Designing a minibinder for the molybdopterin synthase sulfur carrier subunit

How does a helical protein hold on to a surface of prolines, leucines and exposed backbone, with charged side chains among them? It must cover the greasy parts without stranding polar groups away from water. That is the problem posed by our target, the molybdopterin synthase sulfur carrier subunit from the Terrabacteria group.

Target sequence: MPVLHIPPLMRDLTGGRPQVRVRGQTVGEAIEALDAAYPGTKARLCEGERLAPGLAVAVDGRRAAQGLHTPLGEESEVRFLPAVAGG

Starting binder, 91 residues: DYQREALRAMADLPPEQAARYLRSLASPTREERDAAREEYERRTGRRVSRAQQMRLFFGLDELYEEFARANPGGSLLEFAADLVRRGRALQ

Co-folded model of the target and the binder:
Amino acid sequence: MPVLHIPPLMRDLTGGRPQVRVRGQTVGEAIEALDAAYPGTKARLCEGERLAPGLAVAVDGRRAAQGLHTPLGEESEVRFLPAVAGG
Amino acid sequence: DYQREALRAMADLPPEQAARYLRSLASPTREERDAAREEYERRTGRRVSRAQQMRLFFGLDELYEEFARANPGGSLLEFAADLVRRGRALQ
Repeated sequence: MPVLHIPPLMRDLTGGRPQVRVRGQTVGEAIEALDAAYPGTKARLCEGERLAPGLAVAVDGRRAAQGLHTPLGEESEVRFLPAVAGG
Repeated sequence: DYQREALRAMADLPPEQAARYLRSLASPTREERDAAREEYERRTGRRVSRAQQMRLFFGLDELYEEFARANPGGSLLEFAADLVRRGRALQ
């Protein structure tokens, strides 16, 4: 199952857990599963069907240009980070 | 980079206002985050887009990890006061 790394200031939403294992074949599906377990997490990470403004995602250490549509493997590590400055 | 930007952003706030802003930045409620951004803009005269607010969040997130490690049991207000002091020192 993919592992979602939870930002420290957001961990109140996940009961203090720094990491949450969820099902999902894409980043978007993983966030849906996260929100089902911890309501409010999707609203913080997404706006509509996109990542929130200024939010980027990295999968297995590489920034993922496909955002929510980025494929996930069985052991994928998902991290949230700021989008590139200067935009 | 984001840490320094976050410190500058907090420098113009009283500690109690900075603490309220910090709490609102973590809120799952978009209305609370938007209201906090608008209050910040009104108080400081600085314009902040939603994307800039997200970058601010991550800078603060990194600073919080450092603070919490060094100050077990430290409050959000104590963290906010530290941020404001450090941000003012950069100016």

Every structure and binding effect here comes from computation rather than measurement. Each candidate carries substitutions in the parent, the best binder so far, and only an improvement replaces that parent.

Would the binder lose its grip with Tyr2Phe and Asp61Leu together? Prediction: Yes, its grip loosens greatly. In the parent, Tyr2 and Asp61 hydrogen-bond to the target backbone at Ala83 and Leu9, respectively. Neither new side chain can make such a bond, but the candidate has no reliable bound structure, and we cannot apportion the blame.

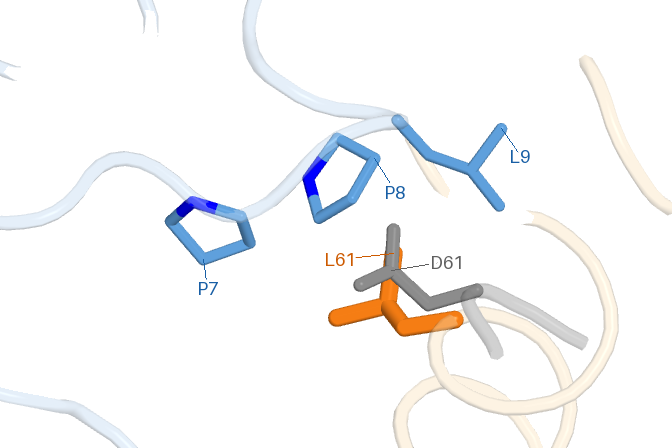
Asp61Leu beside target Pro7, Pro8 and Leu9, with the old side chain gray, the new one orange and target residues blue. Throughout, dashed lines are the polar contacts of just the one model drawn; the description keeps to bonds found in a majority of the models.

How does Ala51Ser change binding? Prediction: It erodes binding. Ala51, on the binder's fourth helix, rests against target Pro53, and with serine the binder's placement becomes uncertain. A hydroxyl probably gains little by leaving water for a proline ring.

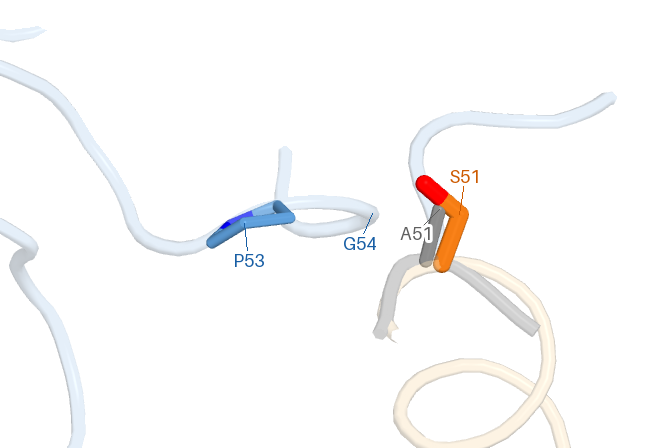
Ala51Ser beside target Pro53 and Gly54.

Is Ala26Gln a gain, a loss or a wash? Prediction: A wash. Alanine on the second helix only grazes target Leu9 and Arg44. Glutamine reaches Leu9 more fully, to no evident benefit, so the parent stays.

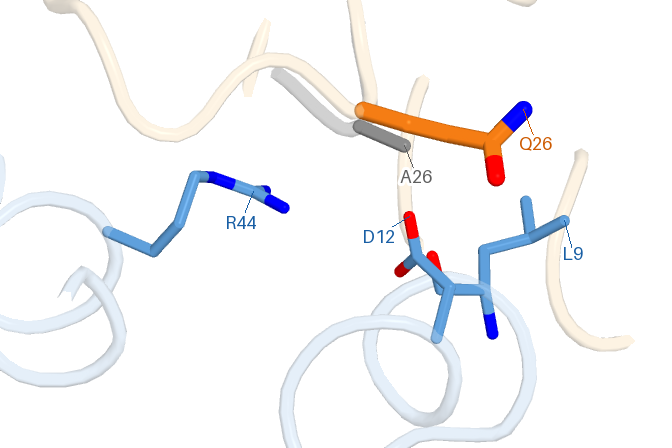
Ala26Gln near target Leu9, Asp12 and Arg44.

Would Leu60Ala loosen the binder's hold? Prediction: No, its hold tightens. Both side chains merely brush target Leu9 from the fourth helix, so the contacts do not explain the gain. Ala60 is carried forward.

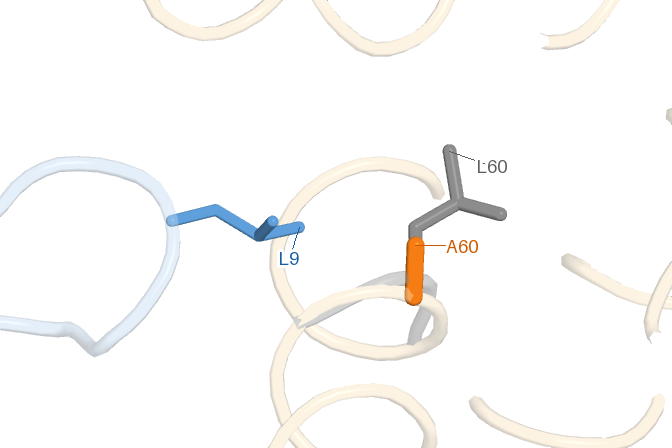
Leu60Ala near target Leu9.

What does Arg50Met do to binding? Prediction: It weakens it. Binder Arg50 lies against target Pro53 and forms a salt bridge with Glu47. Methionine keeps the proline contact but has no charge, which points to the lost bridge as the cost.

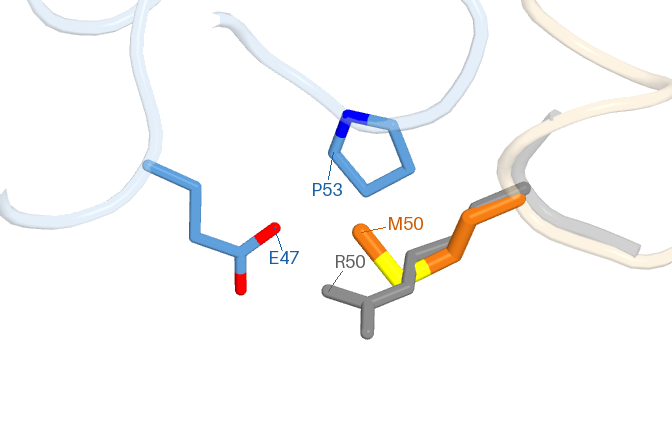
Arg50Met beside target Glu47 and Pro53.

Ala51Glu with Phe58His: gain, loss or wash? Prediction: A large loss. The parent's Phe58 nestles among target Pro7, Leu55, Phe80, Leu81 and Pro82, while its Ala51 skims Pro53 and Gly54. No dependable complex emerges for the candidate. Both substitutions bring polarity to nonpolar surfaces, and either could be responsible.

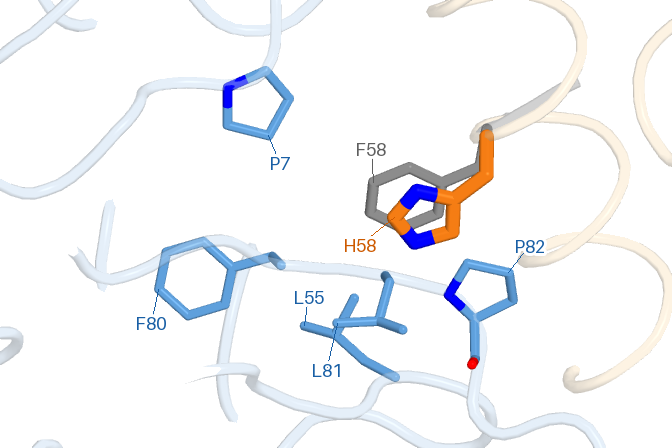
Phe58His among target Pro7, Leu55, Phe80, Leu81 and Pro82.

If Arg50Met and Phe57Tyr are combined, does the grip slip? Prediction: Yes, badly. Binder Phe57 normally leans on target Pro7 and Leu9, and this candidate cannot be placed with confidence. Arg50Met alone costs less, suggesting that tyrosine's hydroxyl adds a penalty, at least in this pairing.

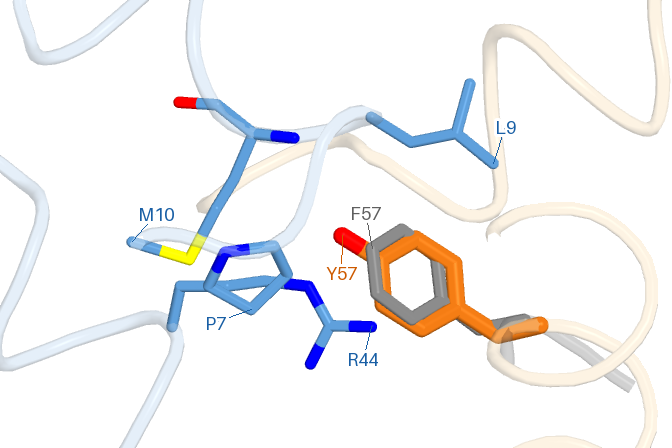
Phe57Tyr near target Pro7, Leu9, Met10 and Arg44.

How does binding respond to Gly87Ala? Prediction: It weakens. Neither residue at this fifth-helix position keeps any contact with the target, so the interface offers no explanation.

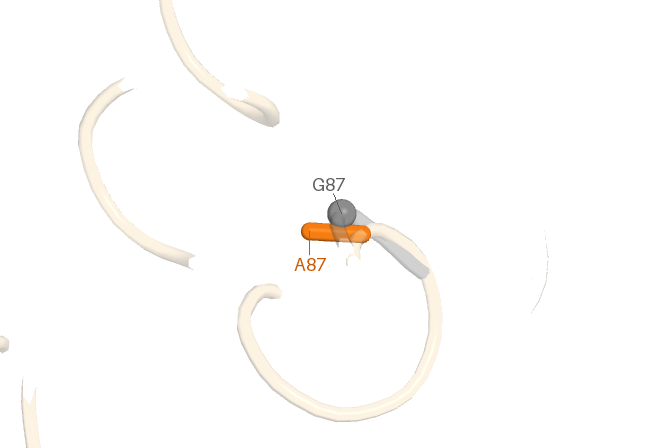
Gly87Ala, with no target residue close enough to draw.

Does Pro28Leu help, hurt or change nothing? Prediction: It hurts. Both residues meet target Leu13 and Gly40 from a binder loop, but elsewhere binder Phe58 loses touch with target Pro7. Proline restricts the backbone, and may hold this loop in a useful shape.

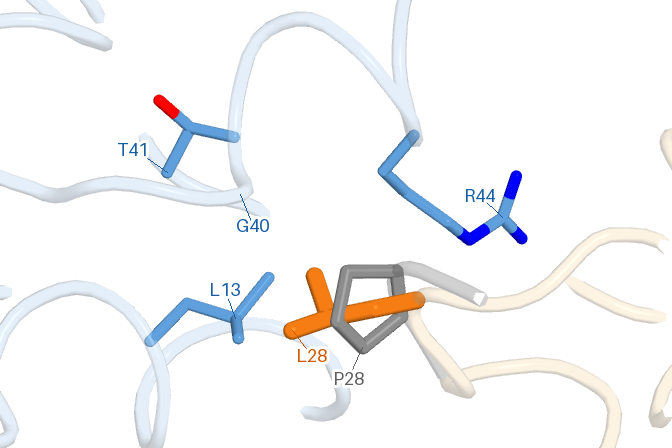
Pro28Leu near target Leu13, Gly40, Thr41 and Arg44.

Would Asp61Tyr cost the binder its grip? Prediction: Yes, the grip loosens sharply. Asp61 sits against target Pro7 and Pro8 and hydrogen-bonds to the Leu9 backbone. Tyrosine yields no trustworthy bound arrangement. Its ring is probably too bulky here, and its hydroxyl too far out to replace that bond.

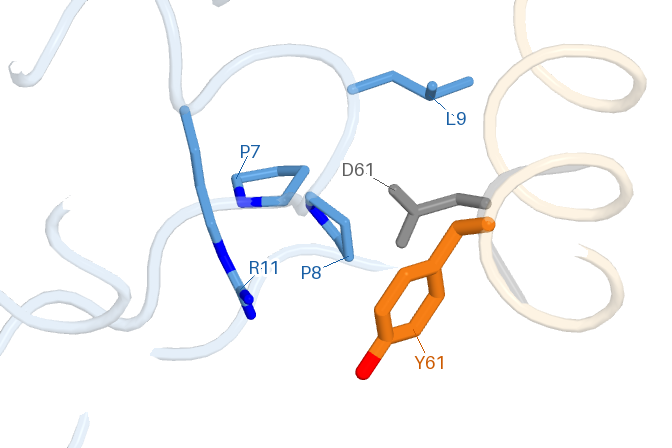
Asp61Tyr near target Pro7, Pro8, Leu9 and Arg11.

What happens to binding with Arg50Phe and Phe57Ile? Prediction: It erodes severely. Phenylalanine cannot form the salt bridge to target Glu47, and branched isoleucine may fit target Pro7 and Leu9 less well than a flat ring. The bound structure is uncertain, and the two effects cannot be separated.

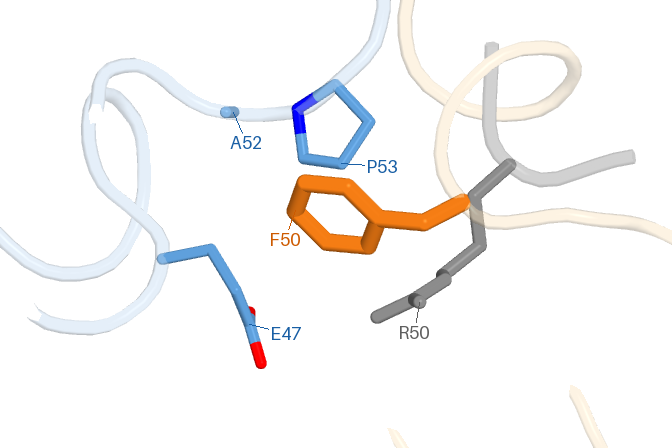
Arg50Phe near target Glu47, Ala52 and Pro53.

Arg8Glu with Glu65Ser: gain, loss or wash? Prediction: A gain. Binder position 8 makes no lasting target contact in either form. Ser65 only grazes target Pro8, where Glu65 rests against it, and binder Phe58 loses its contact with target Pro7. These changes do not explain the improvement, and neither substitution can claim it alone. Both enter the parent.

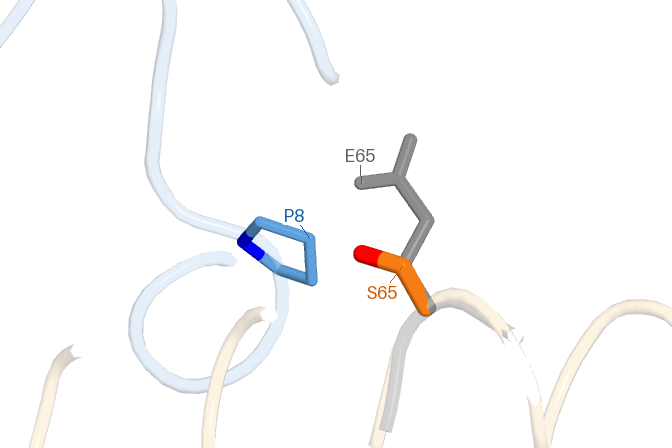
Glu65Ser beside target Pro8.

Would Tyr2Phe on its own loosen the grip? Prediction: Yes, greatly. Both rings lie against target Pro82, and the only chemical difference is a hydroxyl. Tyrosine bonds to the target's Ala83 backbone in the starting design, but this parent lacks that bond, so its loss is only a tentative explanation.

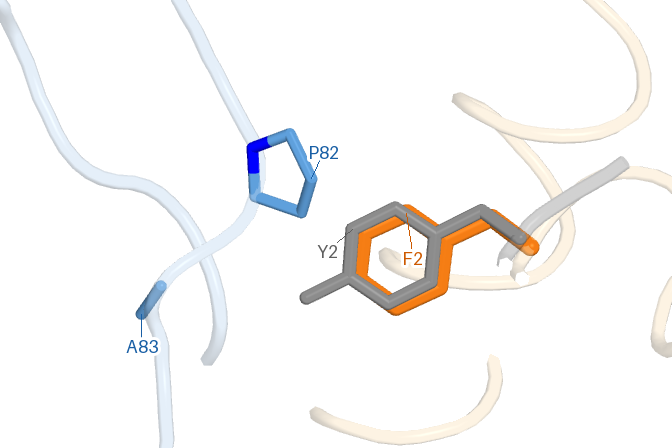
Tyr2Phe beside target Pro82 and Ala83.

How does Tyr64Trp alter binding? Prediction: It erodes it. Either ring covers target Pro8 and Leu9, so the contacts leave the loss unexplained. The larger indole may simply fit less comfortably.

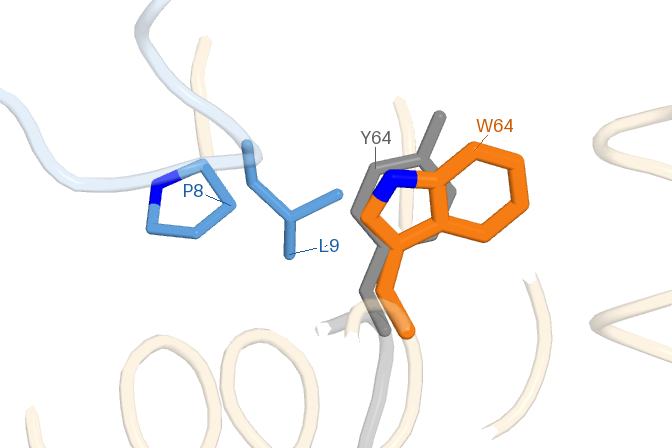
Tyr64Trp beside target Pro8 and Leu9.

Is Phe58Leu a gain, a loss or a wash? Prediction: A gain. Leucine keeps target Leu81 and Pro82 but gives up Leu55 and Phe80, and binder Phe57 leaves target Pro7. In exchange, binder Tyr2 regains its bond to the Ala83 backbone, while binder Ala51 and Arg55 settle against target Pro53 and Pro82, respectively. A smaller nonpolar side chain may let its neighbours seat better. Leu58 is kept.

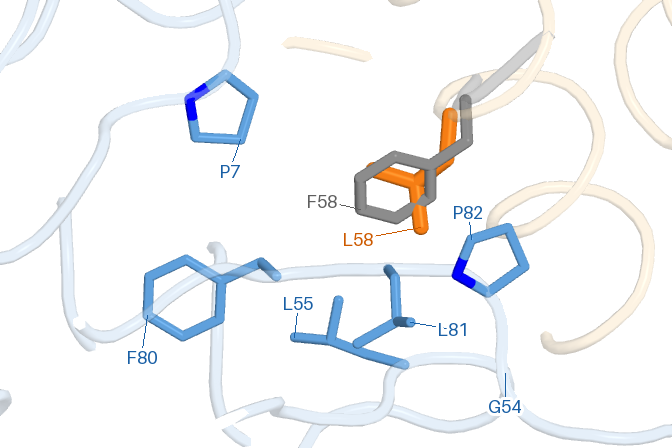
Phe58Leu among target Pro7, Leu55, Phe80, Leu81 and Pro82.

Would the binder lose grip with Leu76Met? Prediction: No, its grip stays about the same. Both side chains scarcely reach target Leu9 from the fifth helix, and the parent keeps leucine.

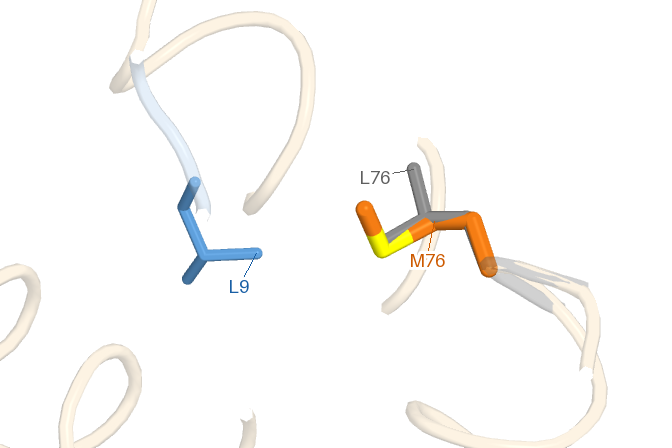
Leu76Met near target Leu9.

What does Ala51Ile do to binding? Prediction: It leaves binding much as it is. Isoleucine touches target Gly54 as well as Pro53, and binder Leu58 reaches target Leu55. However, binder Tyr2 loses its backbone partner and binder Arg55 leaves target Pro82. The changes may cancel, and alanine stays.

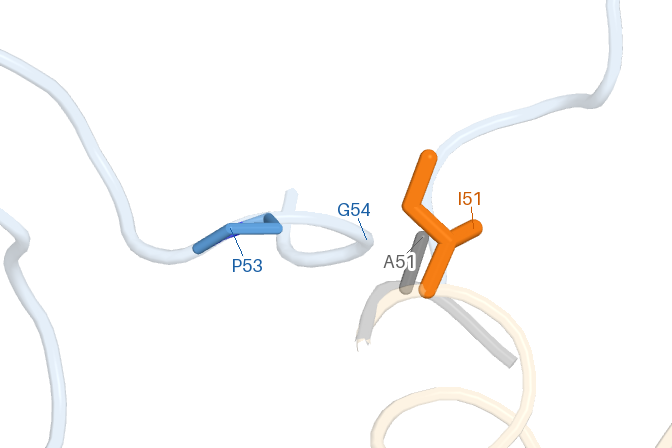
Ala51Ile beside target Pro53 and Gly54.

Asp61Ser: gain, loss or wash? Prediction: A gain. Serine preserves the contacts with target Pro7, Pro8 and Leu9, including the backbone hydrogen bond. Binder Phe57 now reaches target Met10, and binder Leu58 reaches target Pro7 and Leu55, although binder Tyr2 loses its Ala83 bond and binder Tyr64 its Pro8 contact. A small, neutral hydroxyl is probably cheaper to bury than a carboxylate. Ser61 is kept.

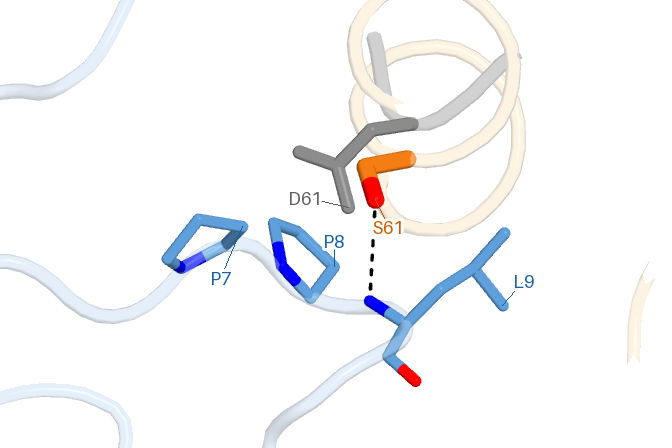
Asp61Ser beside target Pro7, Pro8 and Leu9.

That candidate is the best overall. It combines Arg8Glu, Phe58Leu, Leu60Ala, Asp61Ser and Glu65Ser, has a confidently modelled interface, and is predicted to bind far better than the starting design.

Final sequence: DYQREALEAMADLPPEQAARYLRSLASPTREERDAAREEYERRTGRRVSRAQQMRLFLGASELYSEFARANPGGSLLEFAADLVRRGRALQ

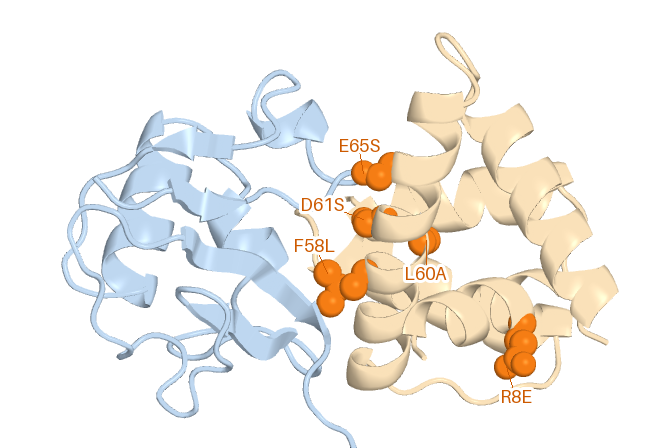
The final complex, with the target pale blue, the binder pale orange and side chains that differ from the start as orange spheres.

So what does this target want from a binder? The predictions favor an interface carried mainly by the fourth helix, with nonpolar Met54, Phe57 and Leu58 covering the target surface around Pro7, Leu9, Leu55 and Pro82. At binder position 58 they prefer leucine to phenylalanine. At 61 they favor a small side chain that can hydrogen-bond to the target's Leu9 backbone, and at 50 an arginine that pairs with target Glu47. Position 51 accepts nonpolar alanine or isoleucine. Around this core, they favor keeping binder Tyr2 against target Pro82, Pro28 against target Leu13 and Gly40, and Tyr64 against target Leu9. They also favor Ala60, Gly87 and the pair Glu8 and Ser65 in the binder, for reasons the contacts do not reveal.

The predictions discourage removing the binder's Tyr2 hydroxyl or Arg50 charge, putting a polar group at 51, and adding bulk at 61 or 64. Replacing Phe57 or putting histidine at 58 also looks risky, though those substitutions appear only alongside others.